Target, a bacterial SCP2 domain-containing protein: MSRFEDESFLTTWIEAVNADPAFTEATRWFDGSILLDDDGAQAWLKVYDGAVIDRKPFMPPFGYTFKISAPRWAWNELPTGTKFTDLLLGGKRRYSGPEDLTGTPNLVPGAFVIEGDTMSAYRIIQAIYLMTDHYSAAARSSERAA

Starting binder, a 71-residue minibinder: MSKAEKYLKDLKEAVEDNSKYIEKSDAKKDPDLAEHILEIFKLMGSKLKEENKEAFDEFVEVLEDFAKKFL

The site combines target helices and loops. Binder helix 1 lies against target Arg123 and Gln126, while helix 3 meets Tyr95, Leu101 and Thr102. Helix 2 spans the site, from Thr85 and Tyr129 past Arg93 to Pro105, Leu107 and Tyr122.

All structures and binding effects described here come from computed models of the complex, not from measurements. Each design is compared with the parent sequence, the best one up to that point. Substitutions are always in the binder.

## Design 1

Leu43 to Phe is paired with Ser46 to Lys, both in helix 2. Leu43 rests on target Pro105 and Leu107, and Ser46 has no stable contact.

The predicted effect is large and positive, and this becomes the parent sequence. Phe43 keeps the leucine's partners and adds target Met119 and Tyr122, while Lys46 lies against Pro105. The larger ring probably bridges the target's loop and helix better, although either substitution could be responsible.

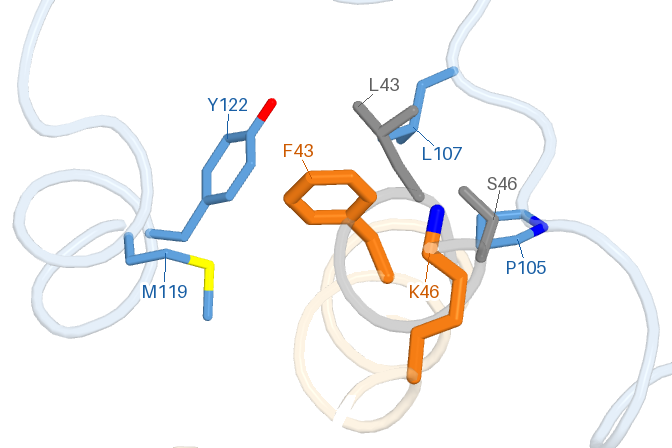
Leu43 to Phe and Ser46 to Lys, with old side chains in gray, new ones in orange, and target Pro105, Leu107, Met119 and Tyr122 in blue. Only one of the repeated predictions is pictured each time, with dashes for its possible hydrogen bonds; only those that persist from model to model count as bonds in the text.

## Design 2

Tyr21 to Phe in helix 1 accompanies Asp32 to Phe, Leu38 to Gln and Lys42 to Tyr in helix 2. Tyr21 hydrogen-bonds to target Asp133, Asp32 pairs with Lys92, Leu38 touches Tyr95 and Leu101, and Lys42 meets Leu101, Pro105 and the Asp100 backbone.

This design is predicted to bind much more weakly. The binder shifts, and the links to target Asp133 and Lys92 disappear. Gln38 and Tyr42 hold only Leu101, so both polar and nonpolar losses may contribute.

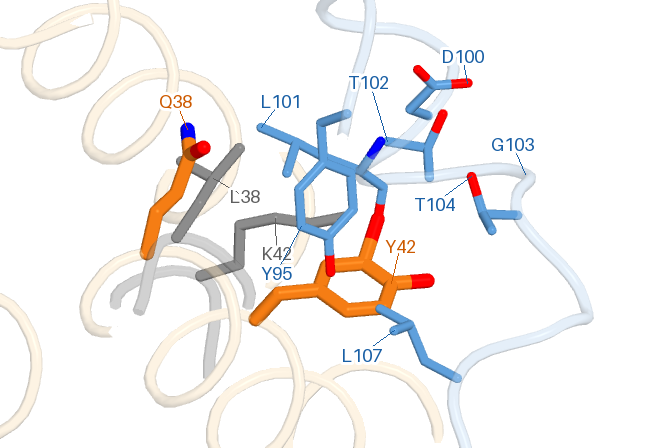
Lys42 to Tyr and Leu38 to Gln, with target Tyr95, Asp100 and Leu101.

## Design 3

Helix 2 receives His36 to Tyr and Ile40 to Val. His36 hydrogen-bonds to target Thr85 and the Gly91 backbone, and Ile40 sits against Leu89 and Tyr122.

The predicted effect is negative. Tyr36 trades those hydrogen bonds for nonpolar contact with target Leu88, Leu89, Leu107 and Ile125, and the shorter Val40 loses Leu89. The added packing apparently fails to repay these losses.

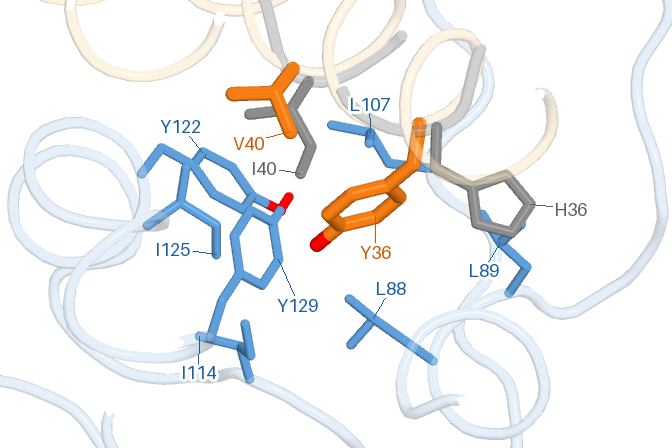
His36 to Tyr and Ile40 to Val, with target Leu88, Leu89, Tyr122 and Ile125.

## Design 4

The substitutions are Asp17 to Glu, Ile40 to Met, Lys46 to Asp and, in helix 3, Phe56 to Ile. Asp17 engages target Arg123 and Gln126, Ile40 touches Leu89 and Tyr122, Lys46 lies on Pro105, and Phe56 on Thr102.

Much weaker binding is predicted. Glu17 keeps the Arg123 salt bridge but loses Gln126, and Met40 exchanges Leu89 for Ile125. Asp46 only grazes Gly103, and Ile56 has no lasting contact, suggesting a looser hold on the target around Thr102 and Pro105.

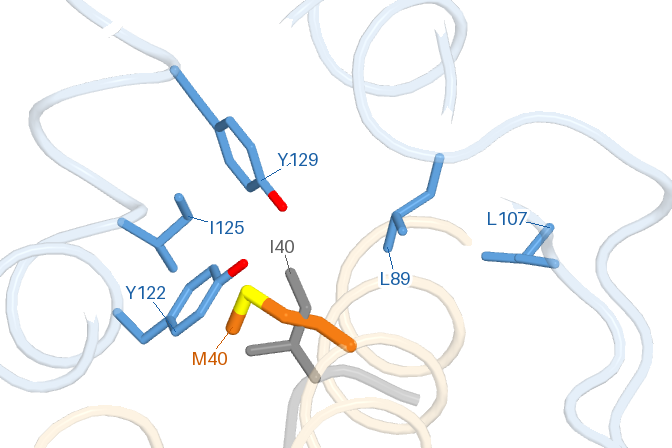
Ile40 to Met, with target Leu89, Tyr122 and Ile125.

## Design 5

Lys42 to Arg is combined with Phe56 to Ser. Lys42 contacts target Asp100, Leu101 and Pro105, and Phe56 covers Thr102.

The predicted effect is strongly negative. Arg42 retains the lysine's partners and adds a hydrogen bond to the target Gly103 backbone, whereas Ser56 loses contact. Removal of the ring is a plausible cause, though a cost from arginine cannot be excluded.

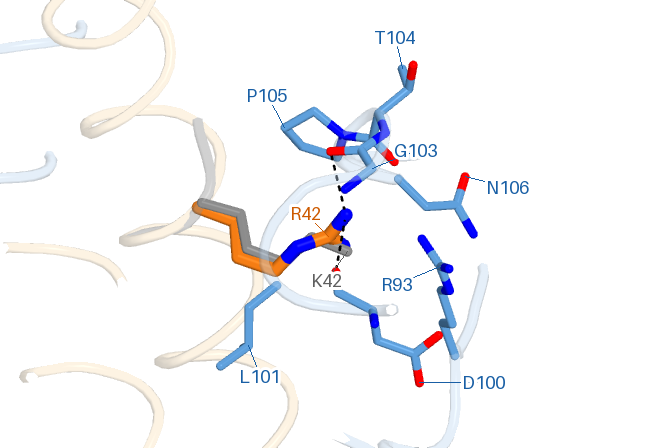
Lys42 to Arg, with target Asp100, Leu101, Gly103 and Pro105.

## Design 6

This design carries Tyr7 to Val, Lys42 to Asn, Lys46 to Arg and Phe56 to Leu. Tyr7, in helix 1, touches target Met119, and the others line the stretch from Asp100 to Pro105.

It is predicted to bind far more weakly. The binder shifts, Val7 and Leu56 make no stable contact, and neither Asn42 nor Arg46 holds target Pro105. Smaller aliphatic side chains probably cannot reach the surfaces that the rings cover.

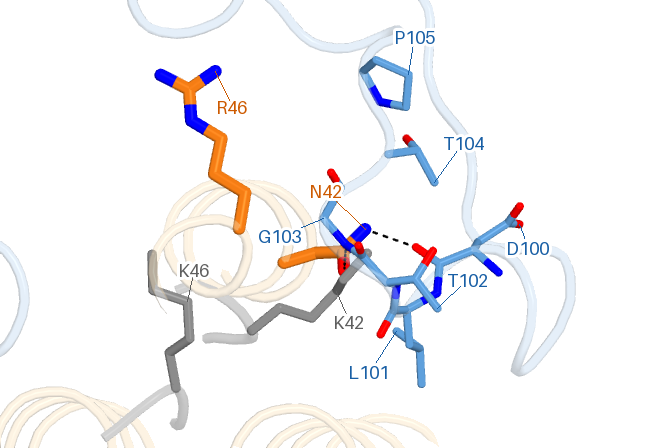
Lys42 to Asn and Lys46 to Arg, with the target stretch from Asp100 to Pro105.

## Design 7

Ser25 to Thr, in a loop, joins His36 to Asp, Glu39 to Ala and Met44 to Gln in helix 2. Ser25 has no regular partner, His36 hydrogen-bonds to target Thr85, Glu39 meets Arg93 and Asn106, and Met44 touches Met119, Tyr122 and Arg123.

The predicted effect is positive, and all four substitutions are carried forward. In a shifted pose, Asp36 forms salt bridges with target Lys83 and Arg93 while still bonding to Thr85. Ala39 stays against Arg93, Gln44 hydrogen-bonds to Tyr122, and Thr25 reaches target Ala22 and Glu25. Placing a carboxylate between basic residues is a likely benefit, but it is not tested alone.

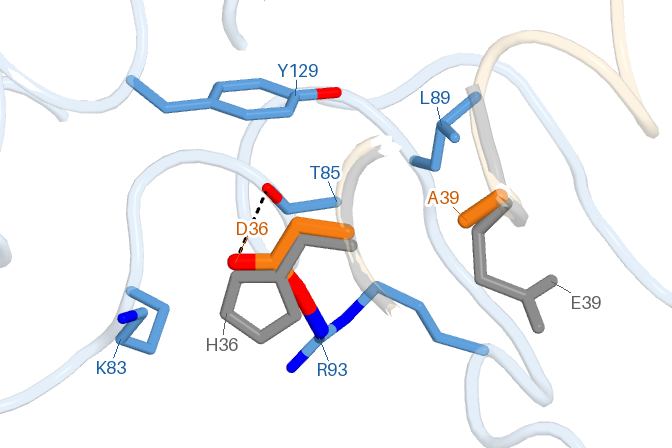
His36 to Asp and Glu39 to Ala, with the old binder overlaid on the new pose beside target Lys83, Thr85 and Arg93.

## Design 8

The substitutions are Glu35 to Ala, Lys46 to Tyr, Phe56 to Tyr and Glu64 to Leu. Glu35 contacts target Arg94 and Tyr95, Lys46 meets Pro105, Phe56 now only brushes Leu101 and Thr102, and Glu64 touches Leu101.

The predicted effect is about neutral, and the parent sequence stays. Tyr46 hydrogen-bonds to target Thr104 and Tyr56 to the Leu101 backbone, while Leu64 adds Pro98. These gains may be offset by Ala35, which loses the hydrogen bond to the Tyr95 backbone.

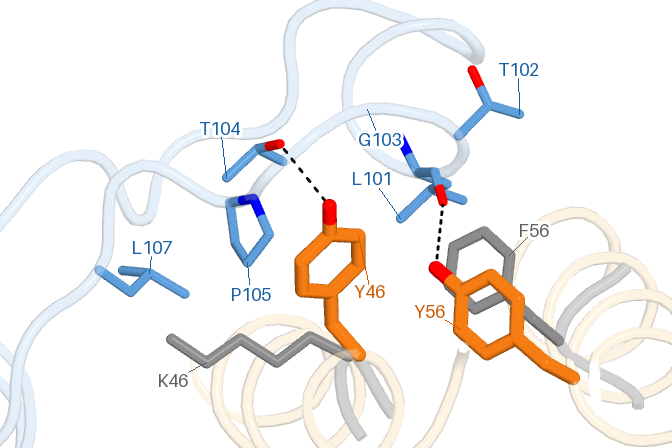
Lys46 to Tyr and Phe56 to Tyr, with target Leu101, Thr104 and Pro105.

## Design 9

Leu33 to Phe, Asp36 to Glu and Lys42 to Ile come with Leu71 to Val at the C-terminus. Leu33 touches target Gln126 and Tyr129, Asp36 bridges Lys83 and Arg93, Lys42 meets Leu101, and Leu71 meets Tyr95.

The design is predicted to bind more weakly. Phe33, Ile42 and Val71 preserve the earlier partners, but Glu36 loses the salt bridges despite its unchanged charge. Its extra methylene probably misplaces the carboxylate.

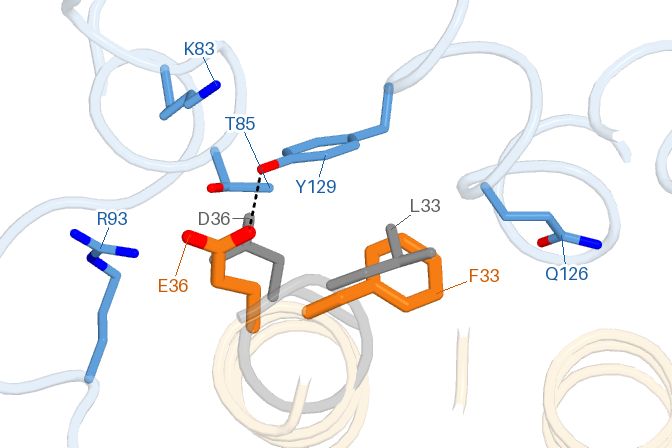
Asp36 to Glu and Leu33 to Phe, with target Lys83, Arg93, Gln126 and Tyr129.

## Design 10

Helix 2 takes Leu33 to Tyr, Glu35 to Thr, Ile40 to Arg and Lys42 to Arg. Leu33 contacts target Gln126 and Tyr129, Glu35 bonds to the Tyr95 backbone, Ile40 sits among Leu89, Tyr122 and Ile125, and Lys42 touches Leu101.

A large negative effect is predicted. Tyr33 and Arg42 gain hydrogen bonds, but Thr35 is left with marginal contact. Arg40, now against target Leu88 and Tyr122, brings a charge into nonpolar surroundings, which is probably costly.

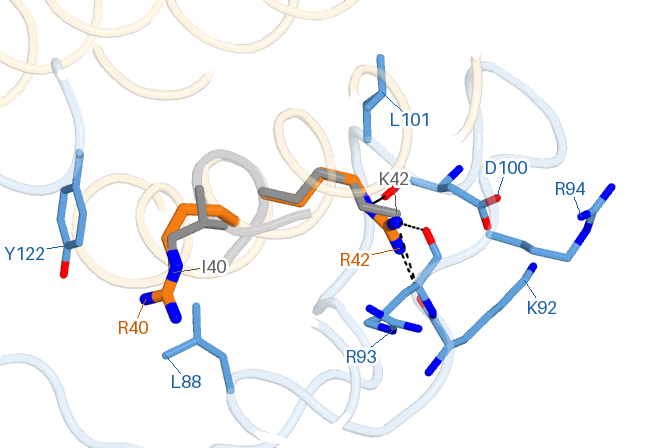
Lys42 to Arg and Ile40 to Arg, with target Leu88, Arg93, Asp100 and Tyr122.

## Design 11

Ala14 to Val in helix 1 is combined with Lys29 to Asp, Pro31 to Lys and Leu33 to His around the start of helix 2. Ala14 touches target Tyr122 and Arg123, and Leu33 touches Gln126 and Tyr129. The other two have no stable partner.

This design is predicted to bind more tightly and becomes the parent sequence. Val14 and His33 keep those partners, and both His33 and binder Asn18 now hydrogen-bond to target Gln126. Fuller packing at position 14 and better pairing with Gln126 may explain the gain. Asp29 and Lys31 remain off the interface, so any contribution from them is presumably indirect.

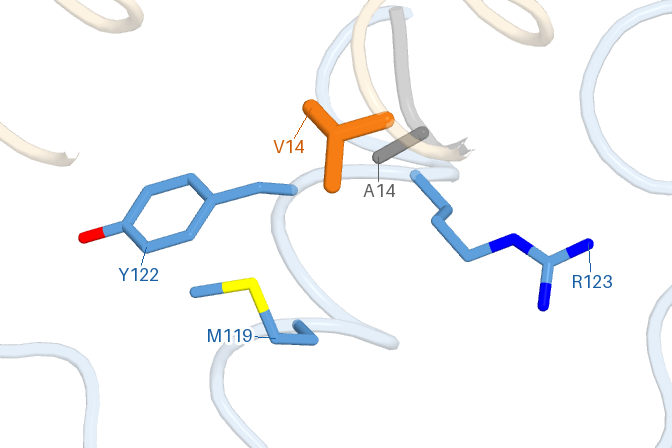
Ala14 to Val, with target Met119, Tyr122 and Arg123.

## Design 12

Glu35 to Asp is paired with Ala67 to Gly in helix 3. Both original residues lie against target Tyr95, and Glu35 also touches Arg94.

The predicted effect is negative. Asp35 keeps the hydrogen bond to the Tyr95 backbone but loses the packing, and Gly67 scarcely reaches that residue. Since design 8 tolerates alanine at position 35, glycine is the likelier cause, perhaps also by destabilizing its helix.

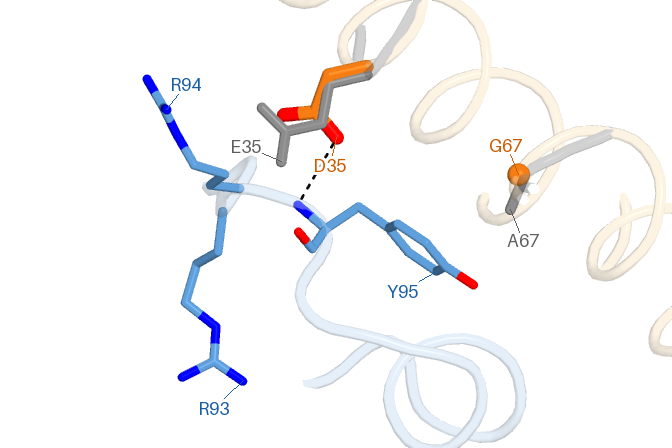
Glu35 to Asp and Ala67 to Gly, with target Arg93, Arg94 and Tyr95.

## Design 13

Asp36 to His, Ala39 to Glu, Gln44 to Met and Lys46 to Ser restore starting residues. Asp36 pairs with target Lys83 and Arg93, Ala39 touches Arg93 and Leu107, Gln44 bonds to Tyr122, and Lys46 meets Pro105.

The design is predicted to bind much more weakly. His36 still bonds to target Thr85 but forms no salt bridge, Glu39 keeps only Arg93, Met44 lacks the Tyr122 hydrogen bond, and Ser46 moves to Thr104. This supports the value of the replaced residues as a group.

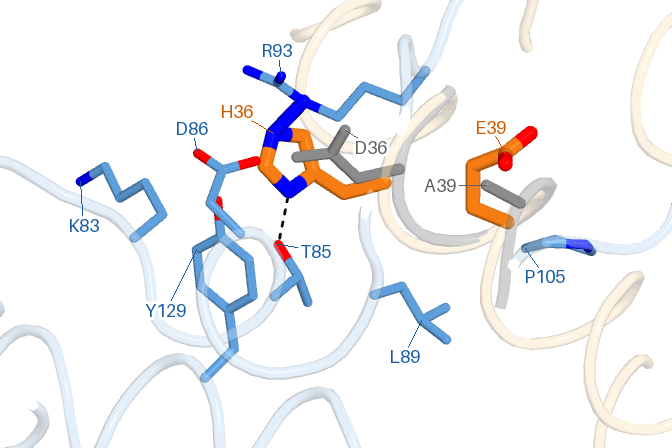
Asp36 to His and Ala39 to Glu, with target Lys83, Thr85 and Arg93.

## Design 14

Lys49 to Tyr in helix 2 accompanies Phe56 to Tyr. Lys49 hydrogen-bonds to the backbone of target Thr102, a residue on which Phe56 rests.

Weaker binding is predicted. Tyr49 lies along target Gly103, Thr104 and Pro105, and Tyr56 bonds to the backbone of Leu101 and Gly103. Neither holds Thr102. As Tyr56 also occurs in the neutral design 8, losing the lysine may matter more.

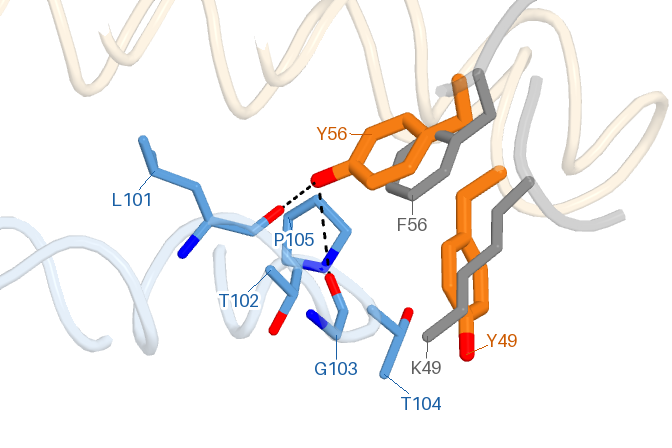
Lys49 to Tyr and Phe56 to Tyr, with the target stretch from Leu101 to Pro105.

## Design 15

The substitutions are Val14 to Ile, Tyr21 to Pro, Ile37 to Val and Leu71 to Ser. Val14 touches target Tyr122 and Arg123, and Tyr21 covers target Ala22, Glu25, Ala26 and Gln126. Ile37 meets Tyr129, and Leu71 meets Tyr95.

The predicted effect is strongly negative. The binder cannot be placed reliably, so contacts offer no explanation. Proline may disrupt helix 1, besides removing a broadly contacting ring.

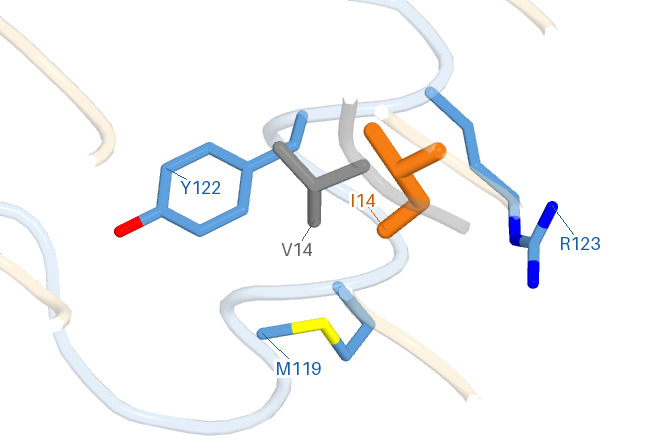
Val14 to Ile, with target Met119, Tyr122 and Arg123.

## Design 16

Asp17 to Phe is combined with Ala39 to Tyr. Asp17 touches target Trp29 and forms a salt bridge with Arg123, while Ala39 meets Arg93 and Leu107.

Predicted binding is essentially unchanged, and the parent sequence is kept. Tyr39 extends to target Arg94 and Tyr95, bonding to the Arg94 backbone, whereas Phe17 touches Arg123 without a salt bridge. Gain and loss may cancel.

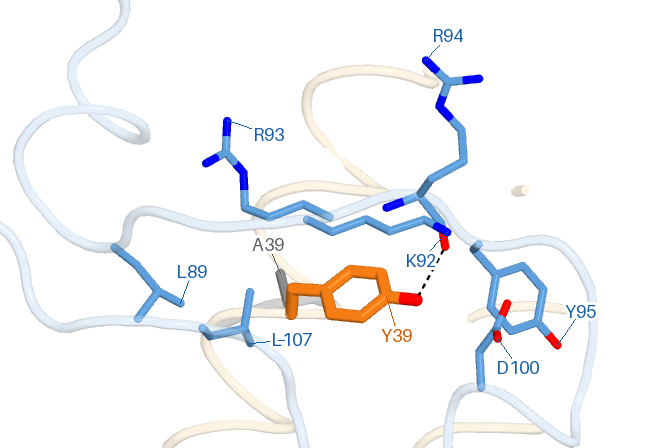
Ala39 to Tyr, with target Arg93, Arg94, Tyr95 and Leu107.

## What the predictions favor

Design 11 is the best overall and is predicted to bind much more tightly than the starting binder. It combines the substitutions of designs 1, 7 and 11.

Final sequence: MSKAEKYLKDLKEVVEDNSKYIEKTDAKDDKDHAEDILAIFKFQGKKLKEENKEAFDEFVEVLEDFAKKFL

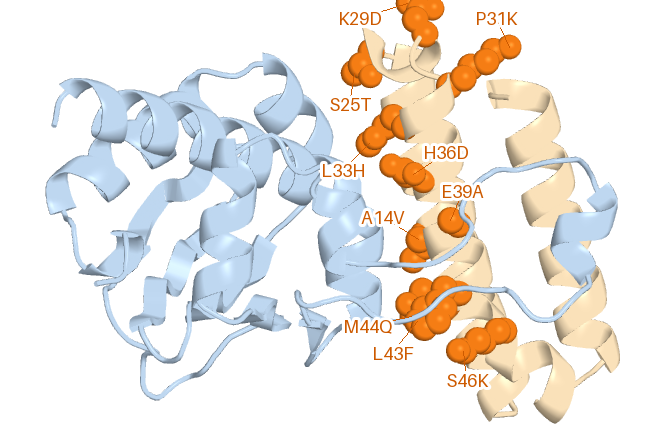
The final complex, with the target in pale blue, the binder in pale orange and side chains that differ from the start as orange spheres.

No substitution is tested alone, so preferences at single positions are inferences. On binder helix 2, the predictions favor a nonpolar center, with Phe43 against target Leu89 and the loop from Leu107 to Pro109, and Ile40 against Leu88, Tyr122 and Tyr129. Around it they favor well-placed polar groups: a short carboxylate at position 36 for target Lys83 and Arg93, His33 for Gln126 and Gln44 for Tyr122.

On the flanks, they favor Val14 against target Tyr122 and Arg123, tyrosine at position 21, and Ala67 against Tyr95. The target stretch from Leu101 to Pro105 is best served by Lys42, Lys49, a ring at position 56, and a residue at 46 that reaches Pro105, such as lysine or tyrosine. Position 39 appears to accept alanine or tyrosine.

The predictions disfavor glutamate or a ring in place of Asp36, valine, methionine or arginine at 40, smaller nonaromatic residues at 56, and proline at 21 or glycine at 67 within the helices. Every design that replaces Lys42 is also predicted to bind more weakly, even when it adds hydrogen bonds.